Client: Which surface does this 89-residue minibinder cover on the nitrogen regulatory protein P-II from Leptospira?

The target is: MIMKLEKAKLITIIADEALQDRLVAELKSANVKGYTISEAKGEGINHSHLSSWEGKNIRLESLVSEGKALKIFQIISEKYLEKYPMVIFMNDVDVIRKERFN

The starting binder is: SEPILRALRAALDELEELAAEGDFLPPVWLPVYKNPGDEEPSARVRVFYAGPSDEEATLKAIVFYKDGRREEAQAKTREEAVEKVEALL

The two are predicted to dock like this:
Amino acid sequence: MIMKLEKAKLITIIADEALQDRLVAELKSANVKGYTISEAKGEGINHSHLSSWEGKNIRLESLVSEGKALKIFQIISEKYLEKYPMVIFMNDVDVIRKERFN
Amino acid sequence: SEPILRALRAALDELEELAAEGDFLPPVWLPVYKNPGDEEPSARVRVFYAGPSDEEATLKAIVFYKDGRREEAQAKTREEAVEKVEALL
Repeated sequence: MIMKLEKAKLITIIADEALQDRLVAELKSANVKGYTISEAKGEGINHSHLSSWEGKNIRLESLVSEGKALKIFQIISEKYLEKYPMVIFMNDVDVIRKERFN
Repeated sequence: SEPILRALRAALDELEELAAEGDFLPPVWLPVYKNPGDEEPSARVRVFYAGPSDEEATLKAIVFYKDGRREEAQAKTREEAVEKVEALL
């Protein structure tokens, strides 16, 4: 079996946990099928989330095509970035597709 | 505890005012002081609308304690949210 690498974009959104359901809904509206959510801690994006008794941030990640990545960036920038403390960025990544090698 | 429930109701009032202006996304935070004049809060309450859209939103209420514990409740009405939080206290 020869390993096949495909190019993709990794979209990362770091935001307040209160926005989680809405951000997931925005990904679904852009036909994103898979995402991962983890807890994030840090300073600079939400000024109050540095201690154990404050709210928490989420890191929402998804592997998408470039077209979907740009669509998600547009949605997030228009509806969220100017109102709420959050960060969105993307990386170029190589992805291995297991089912394509079987 | 009555101070937690009083802060919760005040936070829900503010959240409802924001929603009446069409703004469903900002969470509301309020400190809880066990006694008037305390220098530091004994807890904090947070309320926000959870769910995929304004039309399908439910209320989420969280009580945060200084020791790192959190108590959470989610409900469709403010009365149910208050009842669920009260049951956890």

Consultant: It covers a helical patch that includes the target's A18, L19, D21 and R22, with the acidic D16 and E17 at one end. It also reaches the target's Y80 and Y84, and a loop running from W53 to K56. The structures here are computed, not measured, so read every effect on binding as a prediction.

Client: Each step is compared with the working design, the best so far. How does K66->R alter the way the binder recognises the target?

Consultant: Predicted recognition is essentially unchanged. This binder loop residue rests against the target's W53 as either lysine or arginine. Both are long, positive side chains that can lie along an aromatic ring, which may make them interchangeable. K66 stays.

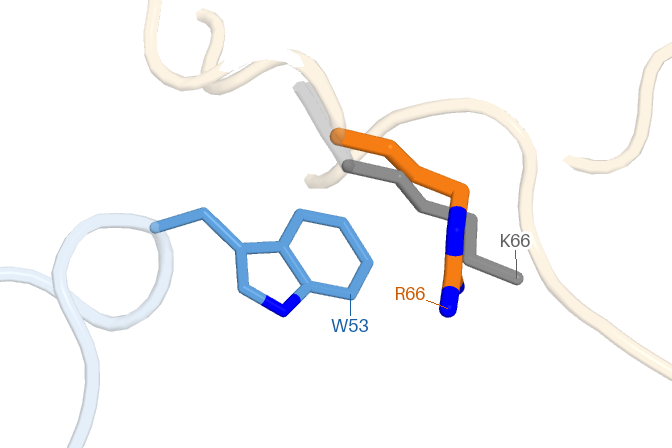
K66->R beside the target's W53, with the old side chain in gray, the new one in orange and the target in blue. Each close-up shows one of several predicted models, with close polar atoms joined by dashes; the text goes by what most predictions agree on, which may be fewer bonds.

Client: Suppose someone swapped in G51->Y. Would that be an upgrade for binding?

Consultant: No, a predicted downgrade. The binder's G51 sits in a loop and makes backbone hydrogen bonds to the target's D21 and R22. Tyrosine trades those for packing against the target's A25. The binder's K60 gains a salt bridge to D21, but its D54 loses the one to R22. The loop probably needs glycine's small size or flexibility to sit close to the helix.

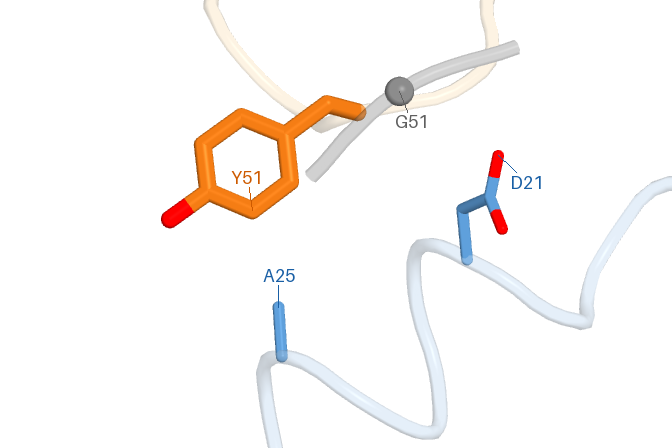
G51->Y with the target's D21 and A25.

Client: Can you tell me whether W29->F/D54->P improves or worsens binding to the target?

Consultant: Neither; it looks neutral in the predictions. On the binder's first strand, phenylalanine keeps tryptophan's contact with the target's E54 but lets go of G55. In the binder loop, proline leans on the target's R22 where aspartate forms a salt bridge. Each swap may be harmless, or their effects may cancel. Neither is carried forward.

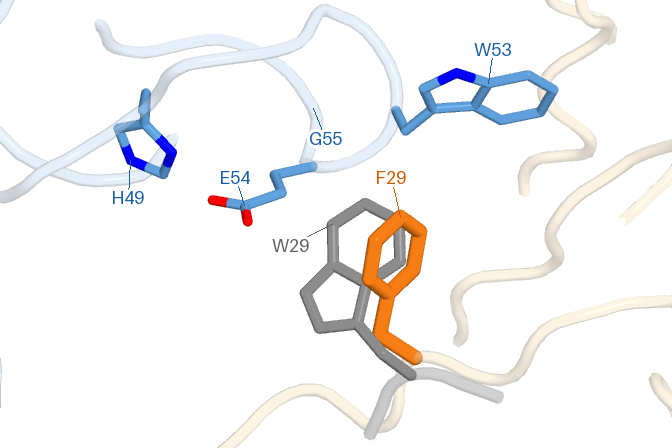
W29->F with the target's H49, W53, E54 and G55.

Client: True or false: L25->S/R46->T strengthens binding to the target.

Consultant: False; predicted binding gets weaker. The binder's loop residue L25 nestles among the target's L19, R22, Y80 and Y84, which a small, polar serine only grazes. On the second strand, threonine gives up R46's salt bridges to the target's D16 and E17 and finds no lasting partner. The binder's W29 and R44 also lose their packing on the target's E54 and W53, although its F24 gains a backbone hydrogen bond to R22. Both swaps look costly, but their shares can't be separated.

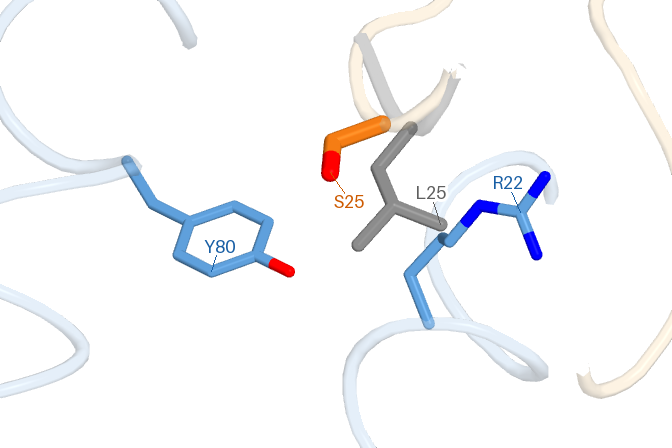
L25->S with the target's R22 and Y80, the old binder laid onto the new pose.

Client: Suppose F48->M/K66->L were introduced into the binder. What would happen to its binding?

Consultant: It would probably weaken. In the working design, F48 on the second strand covers the target's A18, and K66 lies against the target's W53. The variant can't be placed reliably on the target, so its contacts are unknown. Flexible methionine may cover A18 less well than a flat ring, but the leucine could also be responsible.

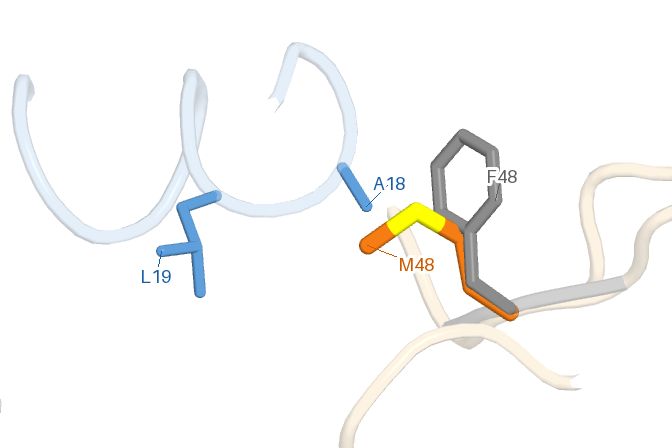
F48->M with the target's A18 and L19, the variant laid onto the earlier design's pose.

Client: How does A50->V alter recognition of the target?

Consultant: Modelled recognition is about the same. This second-strand position only brushes the target's D21 with either side chain, so the extra bulk seems to have little to act on. The binder's P41 loses contact with the target's W53, at no evident cost. The starting sequence remains the working design.

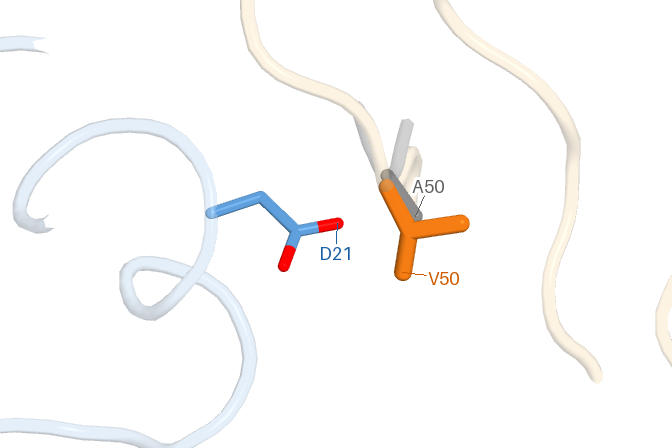
A50->V with the target's D21.

Client: Suppose someone swapped in F48->V alone. Would that be an upgrade?

Consultant: No, it is computed to be a downgrade. The phenylalanine ring over the target's A18 is gone, and no dependable binding pose emerges. Here the loss belongs to binder position 48 alone. Alanine protrudes very little from a helix, so a short, branched valine probably can't reach across and bury it.

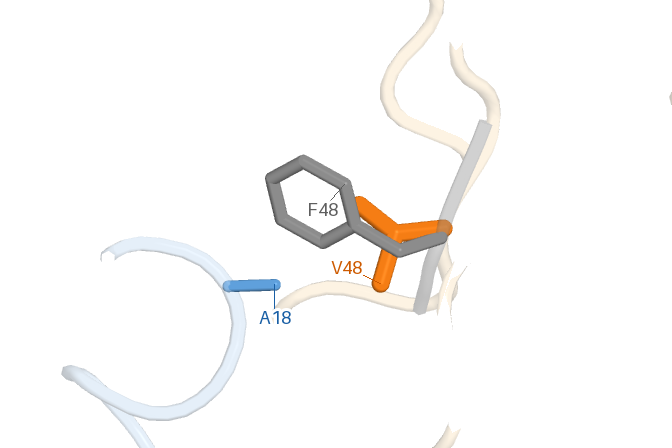
F48->V with the target's A18.

Client: Can you tell me whether R46->K improves or worsens binding?

Consultant: It improves predicted binding. From the binder's second strand, lysine forms salt bridges with the target's D16 and E17, just as arginine does, so the contacts don't explain the gain. Its more compact charged tip may fit these neighbouring acids better. K46 enters the working design.

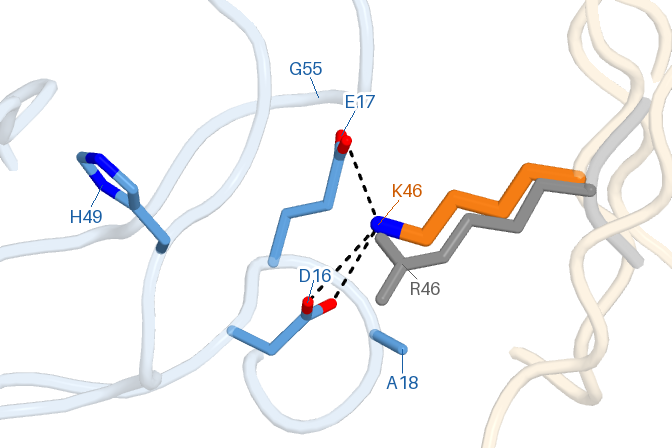
R46->K with the target's D16, E17, A18, H49 and G55.

Client: True or false: W29->L strengthens binding to the target.

Consultant: True, modelled binding improves. On the first strand, leucine still sits against the target's E54 but gives up tryptophan's contact with G55. Lost contact alone doesn't account for a gain, though a smaller side chain might let the binder settle more easily against that target loop. L29 is carried forward with K46.

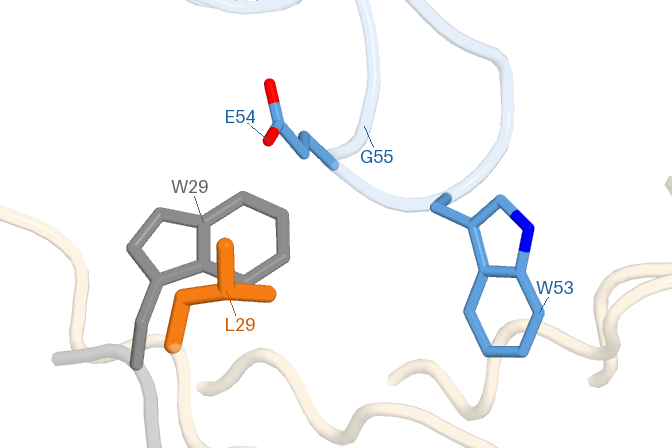
W29->L with the target's W53, E54 and G55.

Client: Suppose K46->Y/D54->Q were introduced. What would happen to binding?

Consultant: It would be expected to weaken. Tyrosine offers a hydrogen bond to the target's D16 in place of lysine's salt bridges to D16 and E17. In the binder loop, glutamine hardly reaches the target's R22, with which aspartate pairs. The binder's L29 also slips off the target's E54. Removing complementary charges is the likely cause, though neither swap can be singled out.

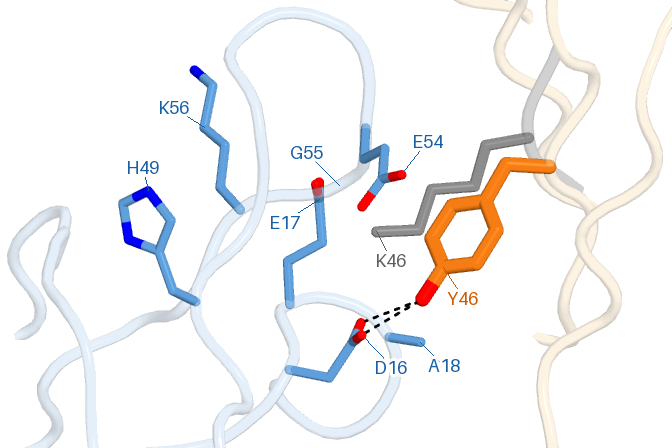
K46->Y with the target's D16, E17, A18, H49, E54, G55 and K56.

Client: How does Y49->I/G51->K alter the way the binder recognises the target?

Consultant: Predicted recognition worsens sharply. In the working design, Y49 on the second strand only skims the target's A18, while G51 makes backbone hydrogen bonds to the target's D21 and R22. The variant has no trustworthy pose to compare. Lysine may disturb that loop, as tyrosine appears to, and it brings positive charge near R22. The isoleucine may contribute too.

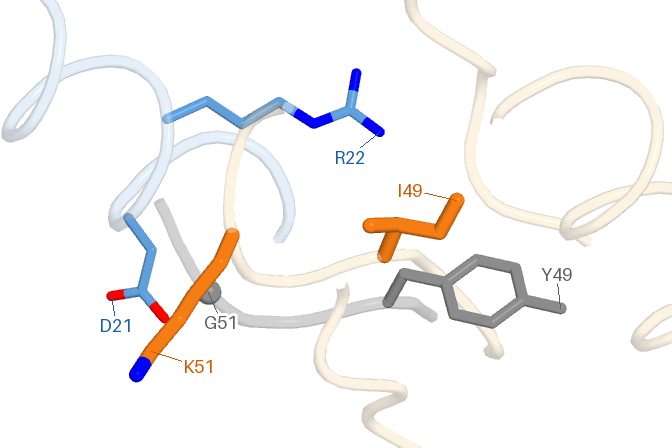
Y49->I/G51->K with the target's D21 and R22.

Client: Suppose someone swapped in Y49->D/D54->W. Would that be an upgrade for binding?

Consultant: No, a large predicted downgrade. Aspartate makes only glancing contact with the target's A18 and R22, and tryptophan replaces the salt bridge to R22 with a faint touch. The binder's L25 comes away from the target's R22 and Y80. The binder's D23 trades a hydrogen bond to the target's Y84 for a salt bridge to K83, while its F24 settles on the target's L19 and Y84. This suggests a shifted interface whose new contacts don't repay the old ones.

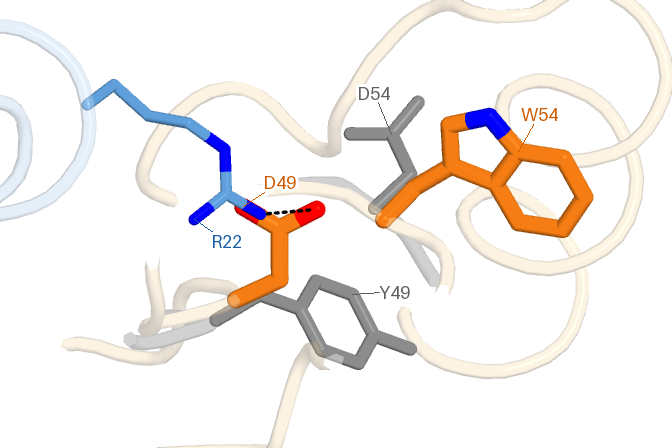
Y49->D/D54->W with the target's R22.

Client: Can you tell me whether P26->R/R44->F improves or worsens binding?

Consultant: It improves it, according to the predictions. At binder loop position 26, arginine keeps proline's packing against the target's Y84 and adds a hydrogen bond to the backbone of the target's K83. On the second strand, phenylalanine takes over arginine's contact with the target's W53, where ring against ring may bury nonpolar surface better. The binder's E72 ends up near the target's E17, an unfavorable pairing of like charges. Either swap could supply the gain, and both join the working design.

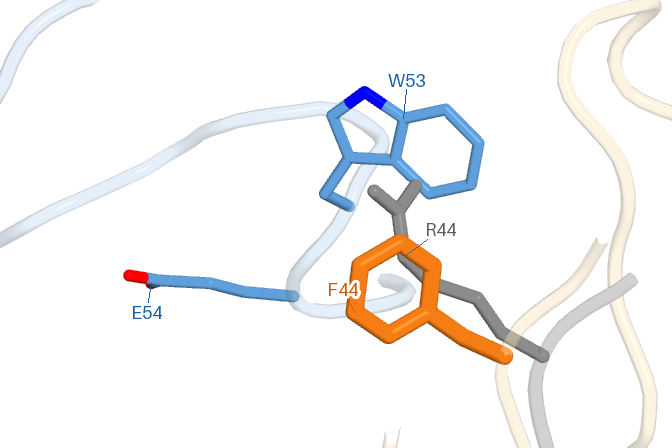
R44->F with the target's W53 and E54.

Client: True or false: L29->K/F64->D strengthens binding to the target.

Consultant: False; computed binding is essentially unchanged. Lysine replaces leucine's packing on the target's E54 with a hydrogen bond to its backbone. On the third strand, aspartate loses phenylalanine's contact with the target's W53, E54 and G55 and puts negative charge near E17. That looks costly, so the contacts don't readily explain the result, unless the lysine compensates. The working design keeps L29 and F64.

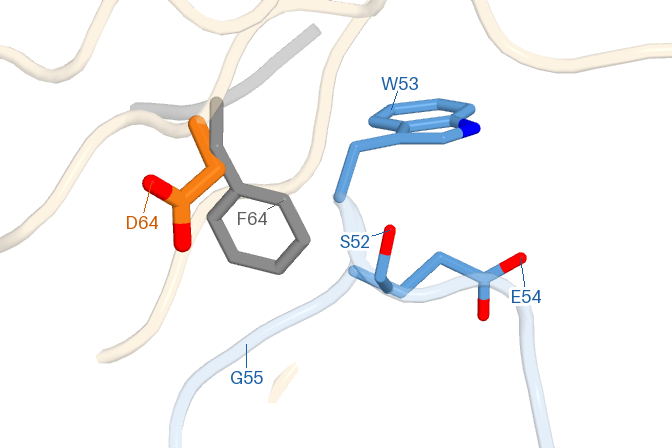
F64->D with the target's S52, W53, E54 and G55.

Client: Suppose K46->Y/A50->F were introduced. What would happen to binding?

Consultant: It would be expected to weaken greatly. Both swaps lie on the second strand. Tyrosine presses against the target's D16 and hydrogen bonds to it, but the salt bridges to D16 and E17 disappear. Phenylalanine lies on the target's D21, which alanine scarcely meets. Covering acids with rings without balancing their charge is probably unfavorable, and either swap could do harm that way.

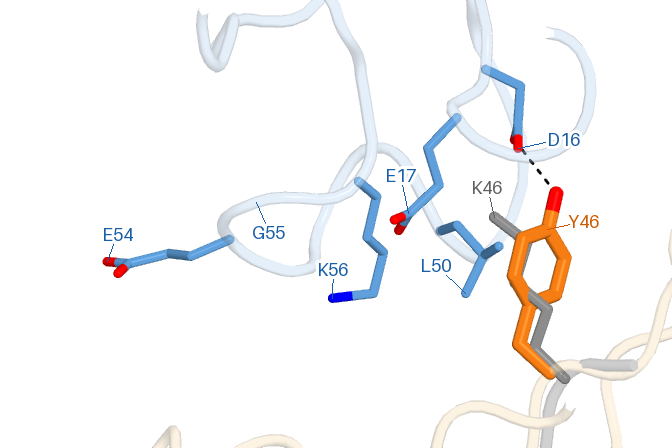
K46->Y with the target's D16, E17, L50, E54, G55 and K56.

Client: How does Y65->F alter recognition of the target?

Consultant: Predicted recognition is much the same. This third-strand residue has only marginal contact with the target's W53 either way, so its hydroxyl appears to matter little to the interface. Y65 stays.

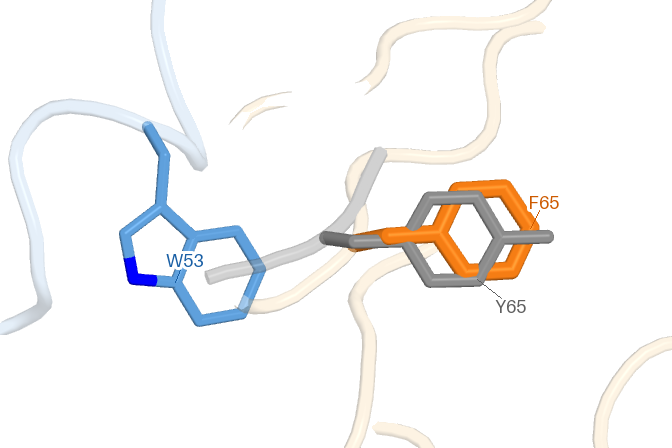
Y65->F with the target's W53.

Client: Which design ranks best overall?

Consultant: The one carrying P26->R/W29->L/R44->F/R46->K. It is predicted to bind far better than the start, and its interface is modelled with confidence.

Its sequence is: SEPILRALRAALDELEELAAEGDFLRPVLLPVYKNPGDEEPSAFVKVFYAGPSDEEATLKAIVFYKDGRREEAQAKTREEAVEKVEALL

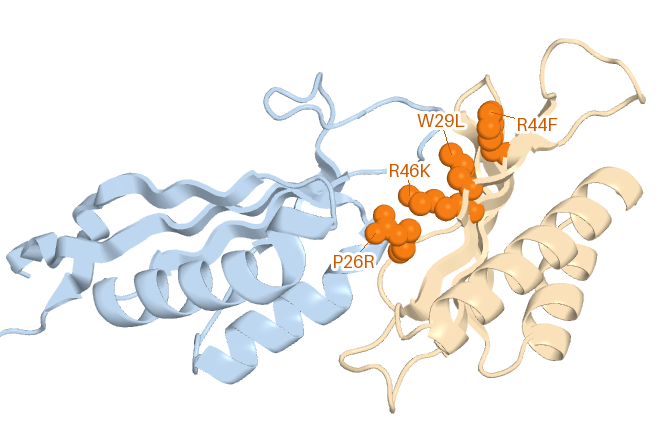
The whole final complex, with the target in pale blue, the binder in pale orange and the side chains that differ from the start as orange spheres.

Client: So what does this target want from a binder?

Consultant: The predictions favor nonpolar packing flanked by matching charges. The binder's L25 fits among the target's L19, R22, Y80 and Y84, and its F48 lays a ring over the target's A18. A positive residue at binder position 46, preferably lysine, meets the target's D16 and E17. The binder's G51 and S53 hold the helix near the target's R22 through backbone hydrogen bonds, and its D54 adds a salt bridge, though proline is tolerated there in one pairing.

Against the target's W53 loop, leucine is favored over tryptophan at binder position 29. The binder's F44 and R26 are favored as a pair, the ring on the target's W53 and the arginine by its K83 and Y84. Binder positions 50, 65 and 66 accept conservative swaps.

The predictions argue against shrinking the binder's F48 or putting a large side chain at its position 51. On the less direct evidence of paired swaps, they also discourage a small polar residue at 25, an uncharged one at 46, replacing Y49, or putting glutamine or tryptophan at 54.